# Tuning a nanobody against a Lactobacillaceae helix-turn-helix protein

The starting design is a nanobody (VHH) that lies across the helices of its target, a helix-turn-helix domain-containing protein from Lactobacillaceae, using all three CDRs and some framework.

Target: MDDAEKYLRTRSQQDPEFASDYKQAKLNQQLGYAVWQLRNDMGLSVKDFAVKIGQTEQEVSAMEDGSKELTVKELAQIAEKTQRKINFQFS

Starting nanobody: QVQLQESGGGLVQAGGSLRLSCKASGITLHIFTMTWYRQAPGKERELVALILSLGRTDTVDSVKGRFTISRDNVQNTVYLEMNNLKPEDTAVYYCNARRLLTGAEYWGQGTQVTVSS

Predicted starting complex, target first:
């Protein structure tokens, strides 16, 4: 675990708002990676994927890089347009 | 090509102020944790301040209230505003970008800050 990771974990233990933002950023990036994987599994460019799901290239890029907080509605729309199922679990 | 370019360092009297800049190319800042580190002669590199991908900032206790990190997404630049500088702040300051989940990491070349008493 590098110095930045250690710092972030320590600060998260001390400050609930910091922890919330850190967890949200992590989740956004996890979901973005899942969208990226879906697009690559389908062999589509960002442009072609954007057309397929009815979004702009800018929106797709924001999803994939984790800069956008994806809603459950948006995930459901992606699943519908790509004919995939979503599975969630809490661990 | 990912590049981080620091600027704004220099020589300043104790009590003075400087603003460091870190201009990024080849990445978009808001998917990275952006961190300023510093390394004084004979010391290990230490974290000074960071800004999370969603914009929350934090600074270490030794510079709290004196240093402020900020980000300009239009200019793709991270700043470190340093006020009330002390000789112990003398160091080479480095900009760092790290992706949360993959650990991909990029460093700038560093900029020297020297605070005279």
């Amino acid at each position: 675990m590098d110095d930045a990771e250690k710092y972030l974990r320590t600060r998260s233990q001390q400050d609930p708002e910091f922890a919330s933002d850190y967890k949200q950023a992590k989740l956004n990036q996890q979901l973005g990676y899942a969208v990226w994987q879906l697009r690559n599994d389908m062999g589509l460019s960002v442009k072609d994927f954007a057309v397929k799901i009815g979004q702009t290239e800018q929106e797709v890029s924001a999803m994939e890089d984790g800069s956008k907080e994806l809603t459950v509605k948006e995930l459901a729309q992606i699943a519908e347009k790509t004919q995939r199922k979503i599975n969630f679990q809490f661990s | 090509q990912v590049q981080l370019q620091e600027s704004g360092g220099g020589l300043v009297q104790a009590g003075g102020s400087l603003r460091l800049s870190c201009k990024a190319s080849g990445i978009t800042l808001h998917i990275f944790t952006m961190t300023w580190y510093r390394q004084a002669p004979g010391k290990e590199r230490e974290l000074v301040a960071l800004i999370l991908s969603l914009g929350r900032t934090d600074t270490v206790d030794s510079v709290k209230g004196r240093f402020t990190i900020s980000r300009d997404n239009v200019q793709n630049t991270v700043y470190l505003e340093m006020n009330n500088l002390k000789p112990e702040d003398t160091a080479v300051y480095y900009c760092n970008a790290r992706r949360l989940l993959t650990g991909a990491e990029y460093w700038g070349q560093g900029t020297q800050v020297t605070v005279s008493s």

Structures and rankings here both come from computer prediction, with nothing measured at the bench. Numbering runs sequentially along each chain, without an antibody scheme.

The binder's CDR2 and nearby framework cover target Y7, L8, F18 and Y22, with salt bridges alongside. CDR1 sits by target D65 and S67. CDR3 rests against the helix carrying target Q29 and also reaches target D2.

## CDR3 and its neighbours

Round 1 makes the swaps L101Y/E105K, and the design ranks far higher, becoming the incumbent, the best so far and the base for further swaps. Binder Y101 keeps leucine's contacts with target Q29 and Q30, reaches target Y33, and adds a backbone hydrogen bond to Q29. At binder 105, a like-charge pairing with target D2 becomes a salt bridge. Either change could help, and this round cannot separate them.

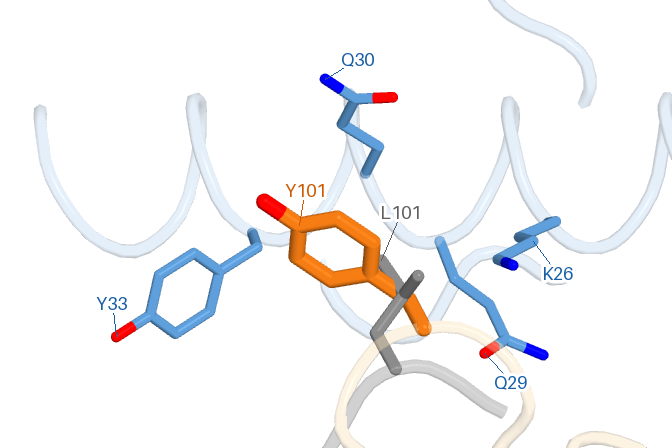
L101Y beside target K26, Q29, Q30 and Y33, with the old side chain gray, the new one orange and target residues blue. The close-ups each come from a single predicted structure, whose polar contacts are dashed; the discussion ignores those that don't recur across predictions.

Round 2, Y101I, ranks lower, so tyrosine stays. Isoleucine still touches target Q29, Q30 and Y33, but the backbone hydrogen bond to Q29 disappears. A short, branched side chain may fit this surface less well than a flat ring.

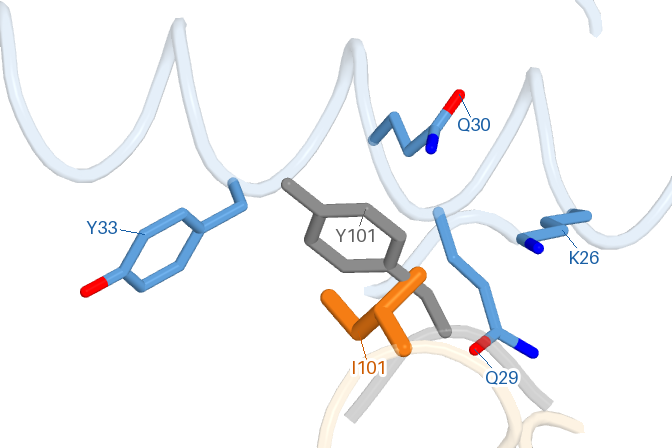
Y101I with target K26, Q29, Q30 and Y33.

With Y101Q in round 3, the design ranks far lower and is dropped. No reliable pose emerges to compare with tyrosine's packing on target Q29, Q30 and Y33. Plausibly, a flexible polar side chain cannot replace the ring's broad surface.

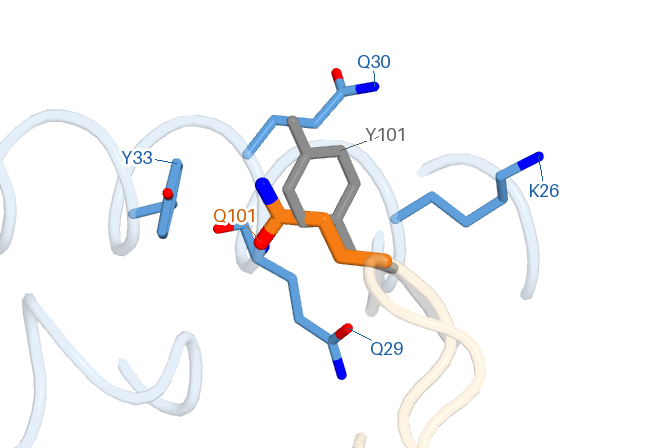
Y101Q with target K26, Q29, Q30 and Y33.

Round 4 brings R98L, which ranks higher and joins the incumbent. Arginine's salt bridge to target D2 goes, and leucine only grazes target A4 and E5. Elsewhere, binder Y37 gains a hydrogen bond to the target A4 backbone, and binder R99 bonds to target Q29 in place of the backbones of binder 100 and 101. The benefit may be indirect, with binder K105 already serving D2.

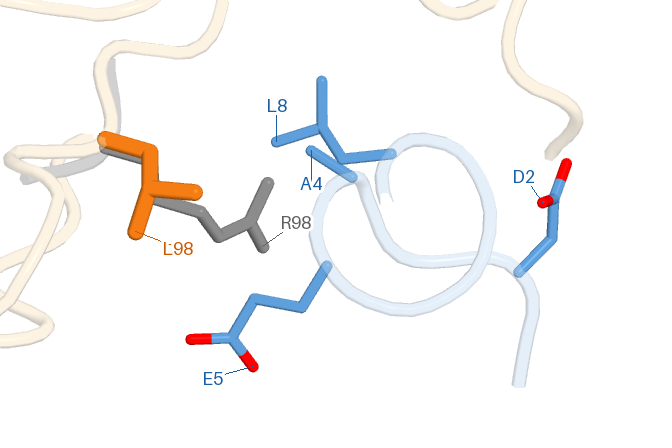
R98L near target D2, A4, E5 and L8.

In round 5, L50F/Y101F ranks far lower, and neither swap is kept. Binder L50 had nestled against target Y7, L8 and F18, and binder Y101 against target Q29, Q30 and Y33, but the variant cannot be placed with confidence. Crowding at 50 and the missing hydroxyl at 101 are both possible causes.

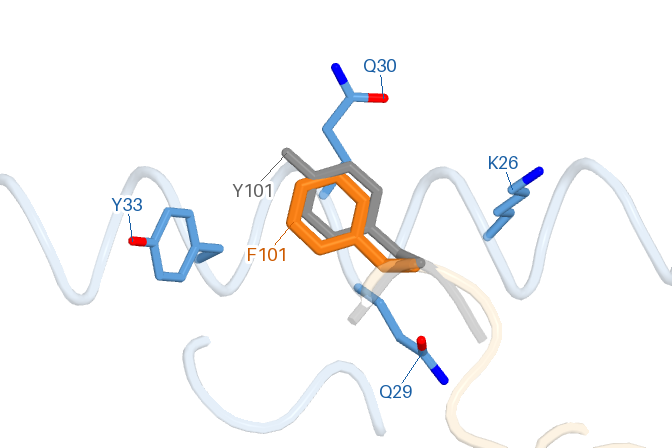
Y101F with target K26, Q29, Q30 and Y33.

## CDR2 against the middle helix

Round 6, L54I, ranks about level, and leucine stays. Isoleucine holds target D21 and A25 but loses Q24, while binder R56 trades a salt bridge with target E17 for one with D15. A similarly sized aliphatic residue seems acceptable.

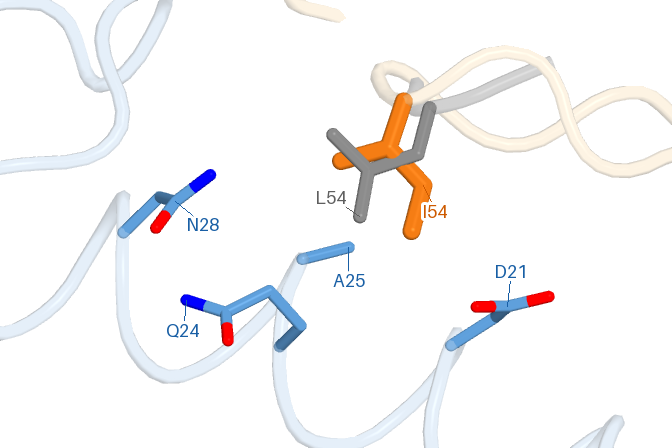
L54I beside target D21, Q24, A25 and N28.

L54Y, in round 7, ranks far lower and is discarded. Of leucine's target partners D21, Q24 and A25, tyrosine retains only A25. Binder L50 also loses target F18, and binder R99 its bond to target Q29, suggesting that the larger ring disturbs the wider fit.

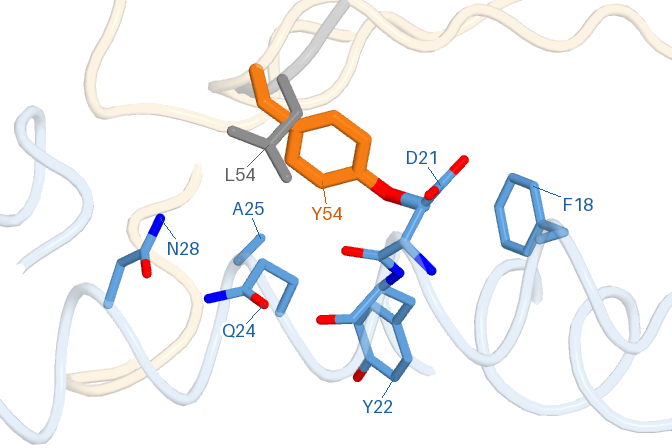
L54Y among target F18, D21, Y22, Q24, A25 and N28.

## Around the first helix and across the CDRs

Round 8 tries T33L, which ranks higher and is carried forward. The binder's threonine had no consistent partner, whereas leucine meets target L8, as binder L52 now does too. Better hydrophobic cover of L8 is a likely contributor, though binder R99 also gains a hydrogen bond to the target E64 backbone.

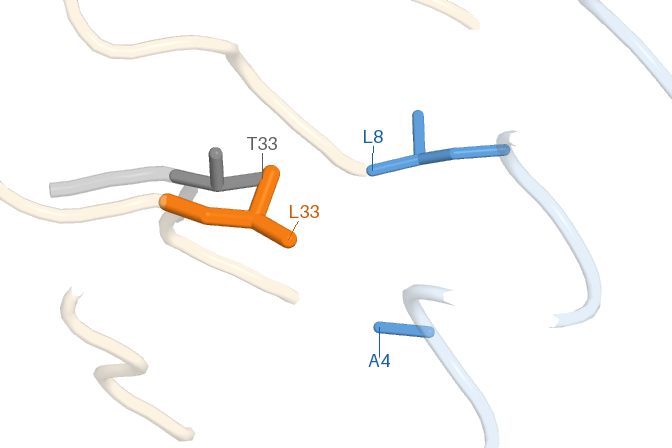
T33L with target A4 and L8.

The pair D58E/L100F ranks far lower in round 9, leaving the incumbent in place. Glutamate keeps aspartate's contacts with target Y7, R11 and F18. Phenylalanine retains target Y22 and K26 but exchanges E5 and A25 for L8 and Q29. Meanwhile, CDR2 leucines lose contact with target F18 and D21. That loosening may matter, but neither swap can be blamed alone.

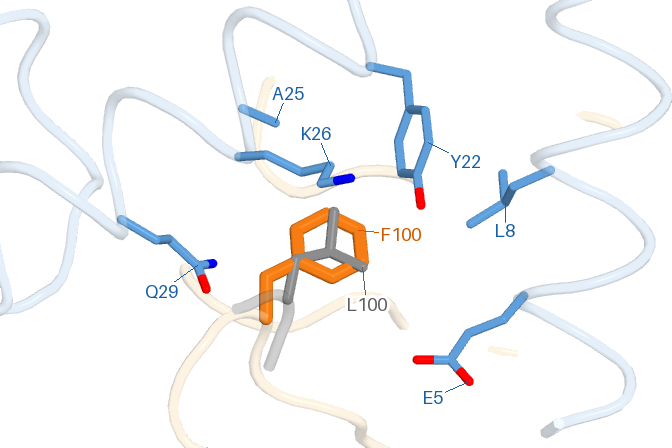
L100F among target E5, L8, Y22, A25, K26 and Q29.

Round 10, H30R/D58E, also ranks far lower and is set aside. Arginine hydrogen-bonds to target S67, which histidine only brushed, and glutamate again preserves aspartate's partners. Binder L50 again loses target F18, and binder L54 target D21. The longer acid may be nudging CDR2 in this pose, though it is not isolated here.

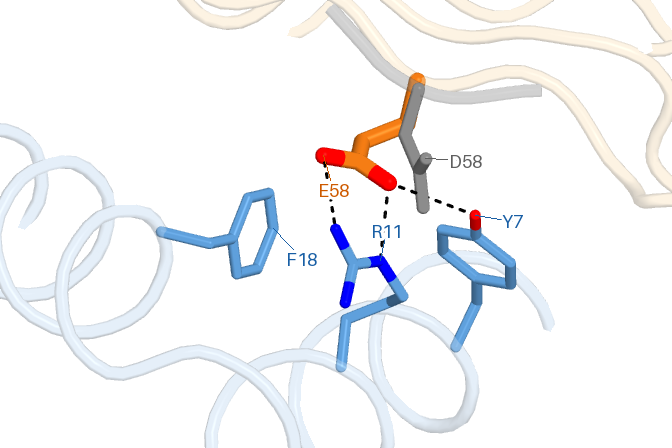
D58E with target Y7, R11 and F18.

Round 11 restores two starting residues with Y101L/K105E and ranks far lower, so Y101 and K105 remain. Leucine touches target Y33 but gives up Q29 and Q30, and glutamate again faces the negative charge of target D2. This supports the pair from round 1 without dividing the credit.

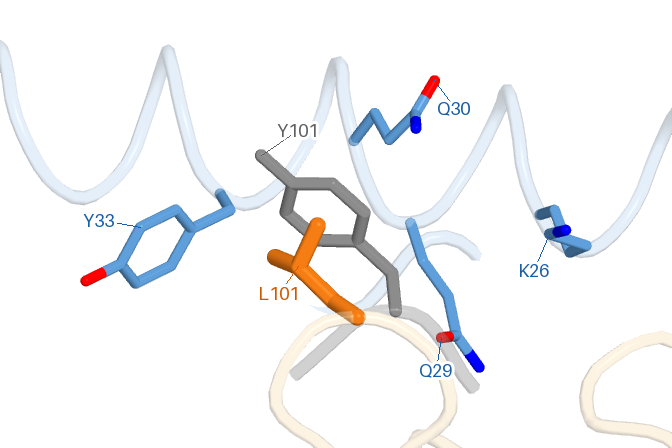
Y101L with target K26, Q29, Q30 and Y33.

## The CDR1 edge and the CDR2 acid

In round 12, L29S/T102G ranks higher and becomes the incumbent. Serine lightly touches target D65, where leucine had no steady contact, and glycine gives up threonine's packing on target Y33. The bigger change is at binder H30, which now lies against target Y33 and W36 and hydrogen-bonds to the E64 backbone. The smaller residues may let CDR1 resettle, even though binder L33 loses target L8 and binder L50 loses target F18.

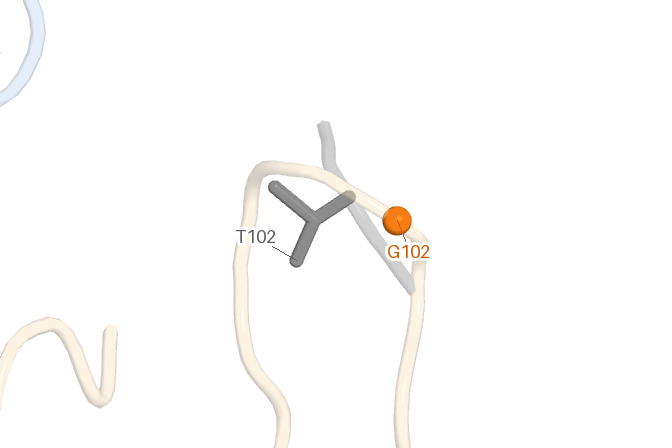
T102G with the old binder overlaid on the new pose and no target residue near enough to draw.

Round 13 tests D58E alone, and the ranking hardly moves, so aspartate stays. Both acids hydrogen-bond to target Y7 and form a salt bridge with R11, though some packing is lost. Glutamate is therefore tolerated here. The drops in rounds 9 and 10 could reflect its partner swaps or the earlier pose.

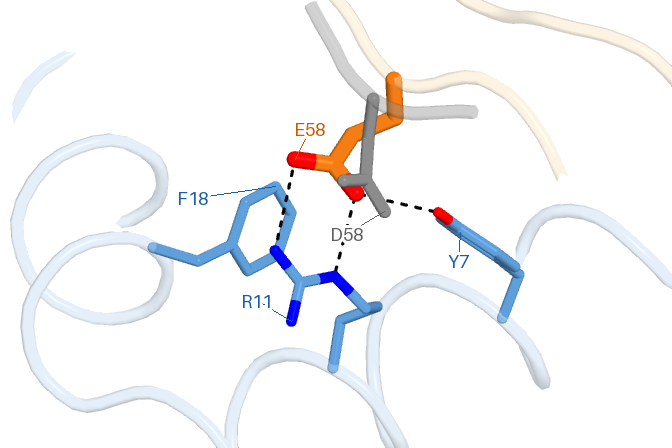
D58E beside target Y7, R11 and F18.

The reversal S29L ranks far lower in round 14, and serine is retained. The light touch on target D65 vanishes, and binder H30 loses target Y33, W36 and the E64 backbone. Serine thus matters when binder G102 is present, probably by shaping the loop that positions H30.

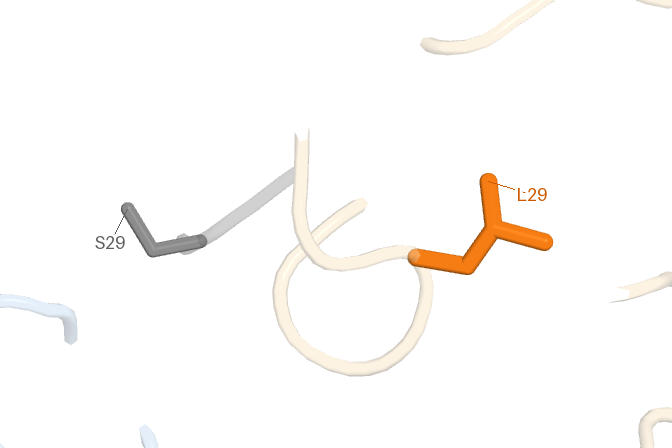
S29L with the old binder overlaid on the new pose and no target residue near enough to draw.

## CDR3 and CDR1 side chains

Round 15, L100F, ranks about the same and is not adopted. Leucine touches only target K26 in this pose. Phenylalanine adds Q29 and Q30, and binder S53 gains hydrogen bonds to target Q29 and the G66 backbone. The contacts do not explain why these additions bring no gain.

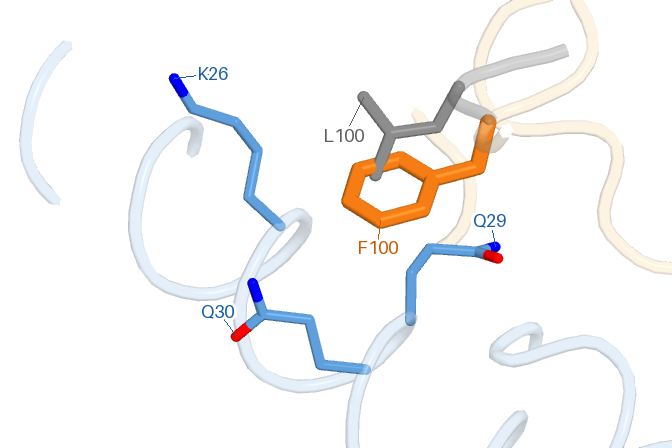
L100F with target K26, Q29 and Q30.

K105Y leaves the ranking essentially unchanged in round 16, and lysine stays. The salt bridge to target D2 gives way to glancing contacts with D2, A4 and E5. That bridge looks dispensable here, so any benefit from E105K may have come from removing repulsion.

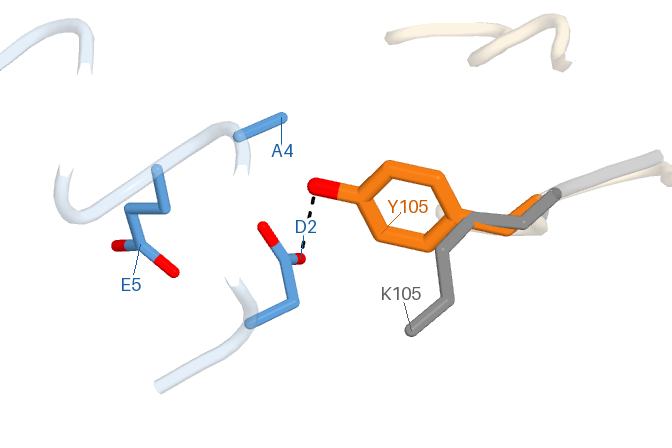
K105Y near target D2, A4 and E5.

Round 17 combines H30R/L100F and roughly ties with the incumbent, which stands. Arginine keeps histidine's packing on target Y33 and W36 and its backbone hydrogen bond to D65, but loses the bond to E64. Phenylalanine again reaches target Q29 and Q30, while binder I31 loses its backbone bond to Q29. Gains and losses may cancel.

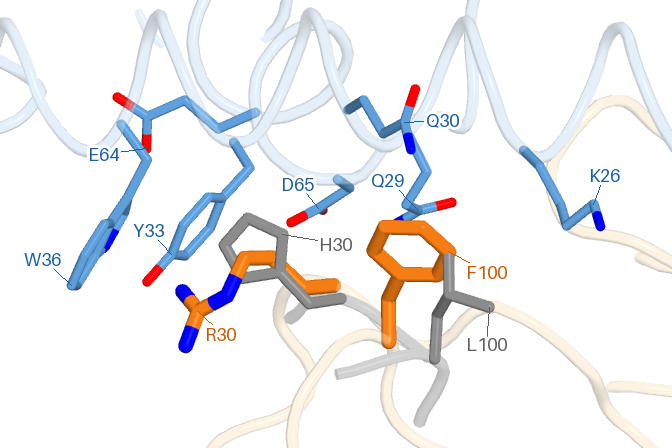
H30R/L100F with target K26, Q29, Q30, Y33, W36, E64 and D65.

## The whole interface

The best design is the round 12 incumbent, carrying L29S/T33L/R98L/L101Y/T102G/E105K. It ranks far higher than the start, and its interface is confidently predicted.

Final nanobody: QVQLQESGGGLVQAGGSLRLSCKASGITSHIFLMTWYRQAPGKERELVALILSLGRTDTVDSVKGRFTISRDNVQNTVYLEMNNLKPEDTAVYYCNALRLYGGAKYWGQGTQVTVSS

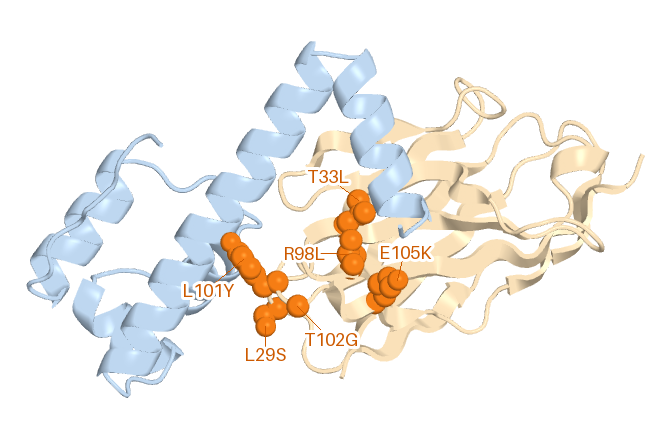
The final complex, with the target pale blue, the binder pale orange and side chains that differ from the start as orange spheres.

The predictions favor a binder that covers the target's Y7, L8 and Y22 with aliphatic residues, here L47, L50, L52 and V60. Beside these, an acid at binder 58 pairs with target R11, and binder R56 with target D15 and D21. Most of this patch was never varied alone.

Further along, binder F32 lies against the middle helix and the I31 backbone bonds to target Q29. The predictions favor tyrosine at binder 101 against target Q30 and Y33, and serine at binder 29, which appears to let H30 reach target Y33 and W36. They also favor leucine or isoleucine at binder 54, and leucine at binder 33 and 98, although neither of those two is a firm contact in the final pose. In that pose, binder 100 accepts leucine or phenylalanine, and 105 lysine or tyrosine.

For predicted binding, avoid tyrosine at binder 54, isoleucine or glutamine at 101, leucine at 29 alongside G102, and probably an acid facing target D2. The L50F/Y101F combination is also disfavored, though its cause remains unresolved.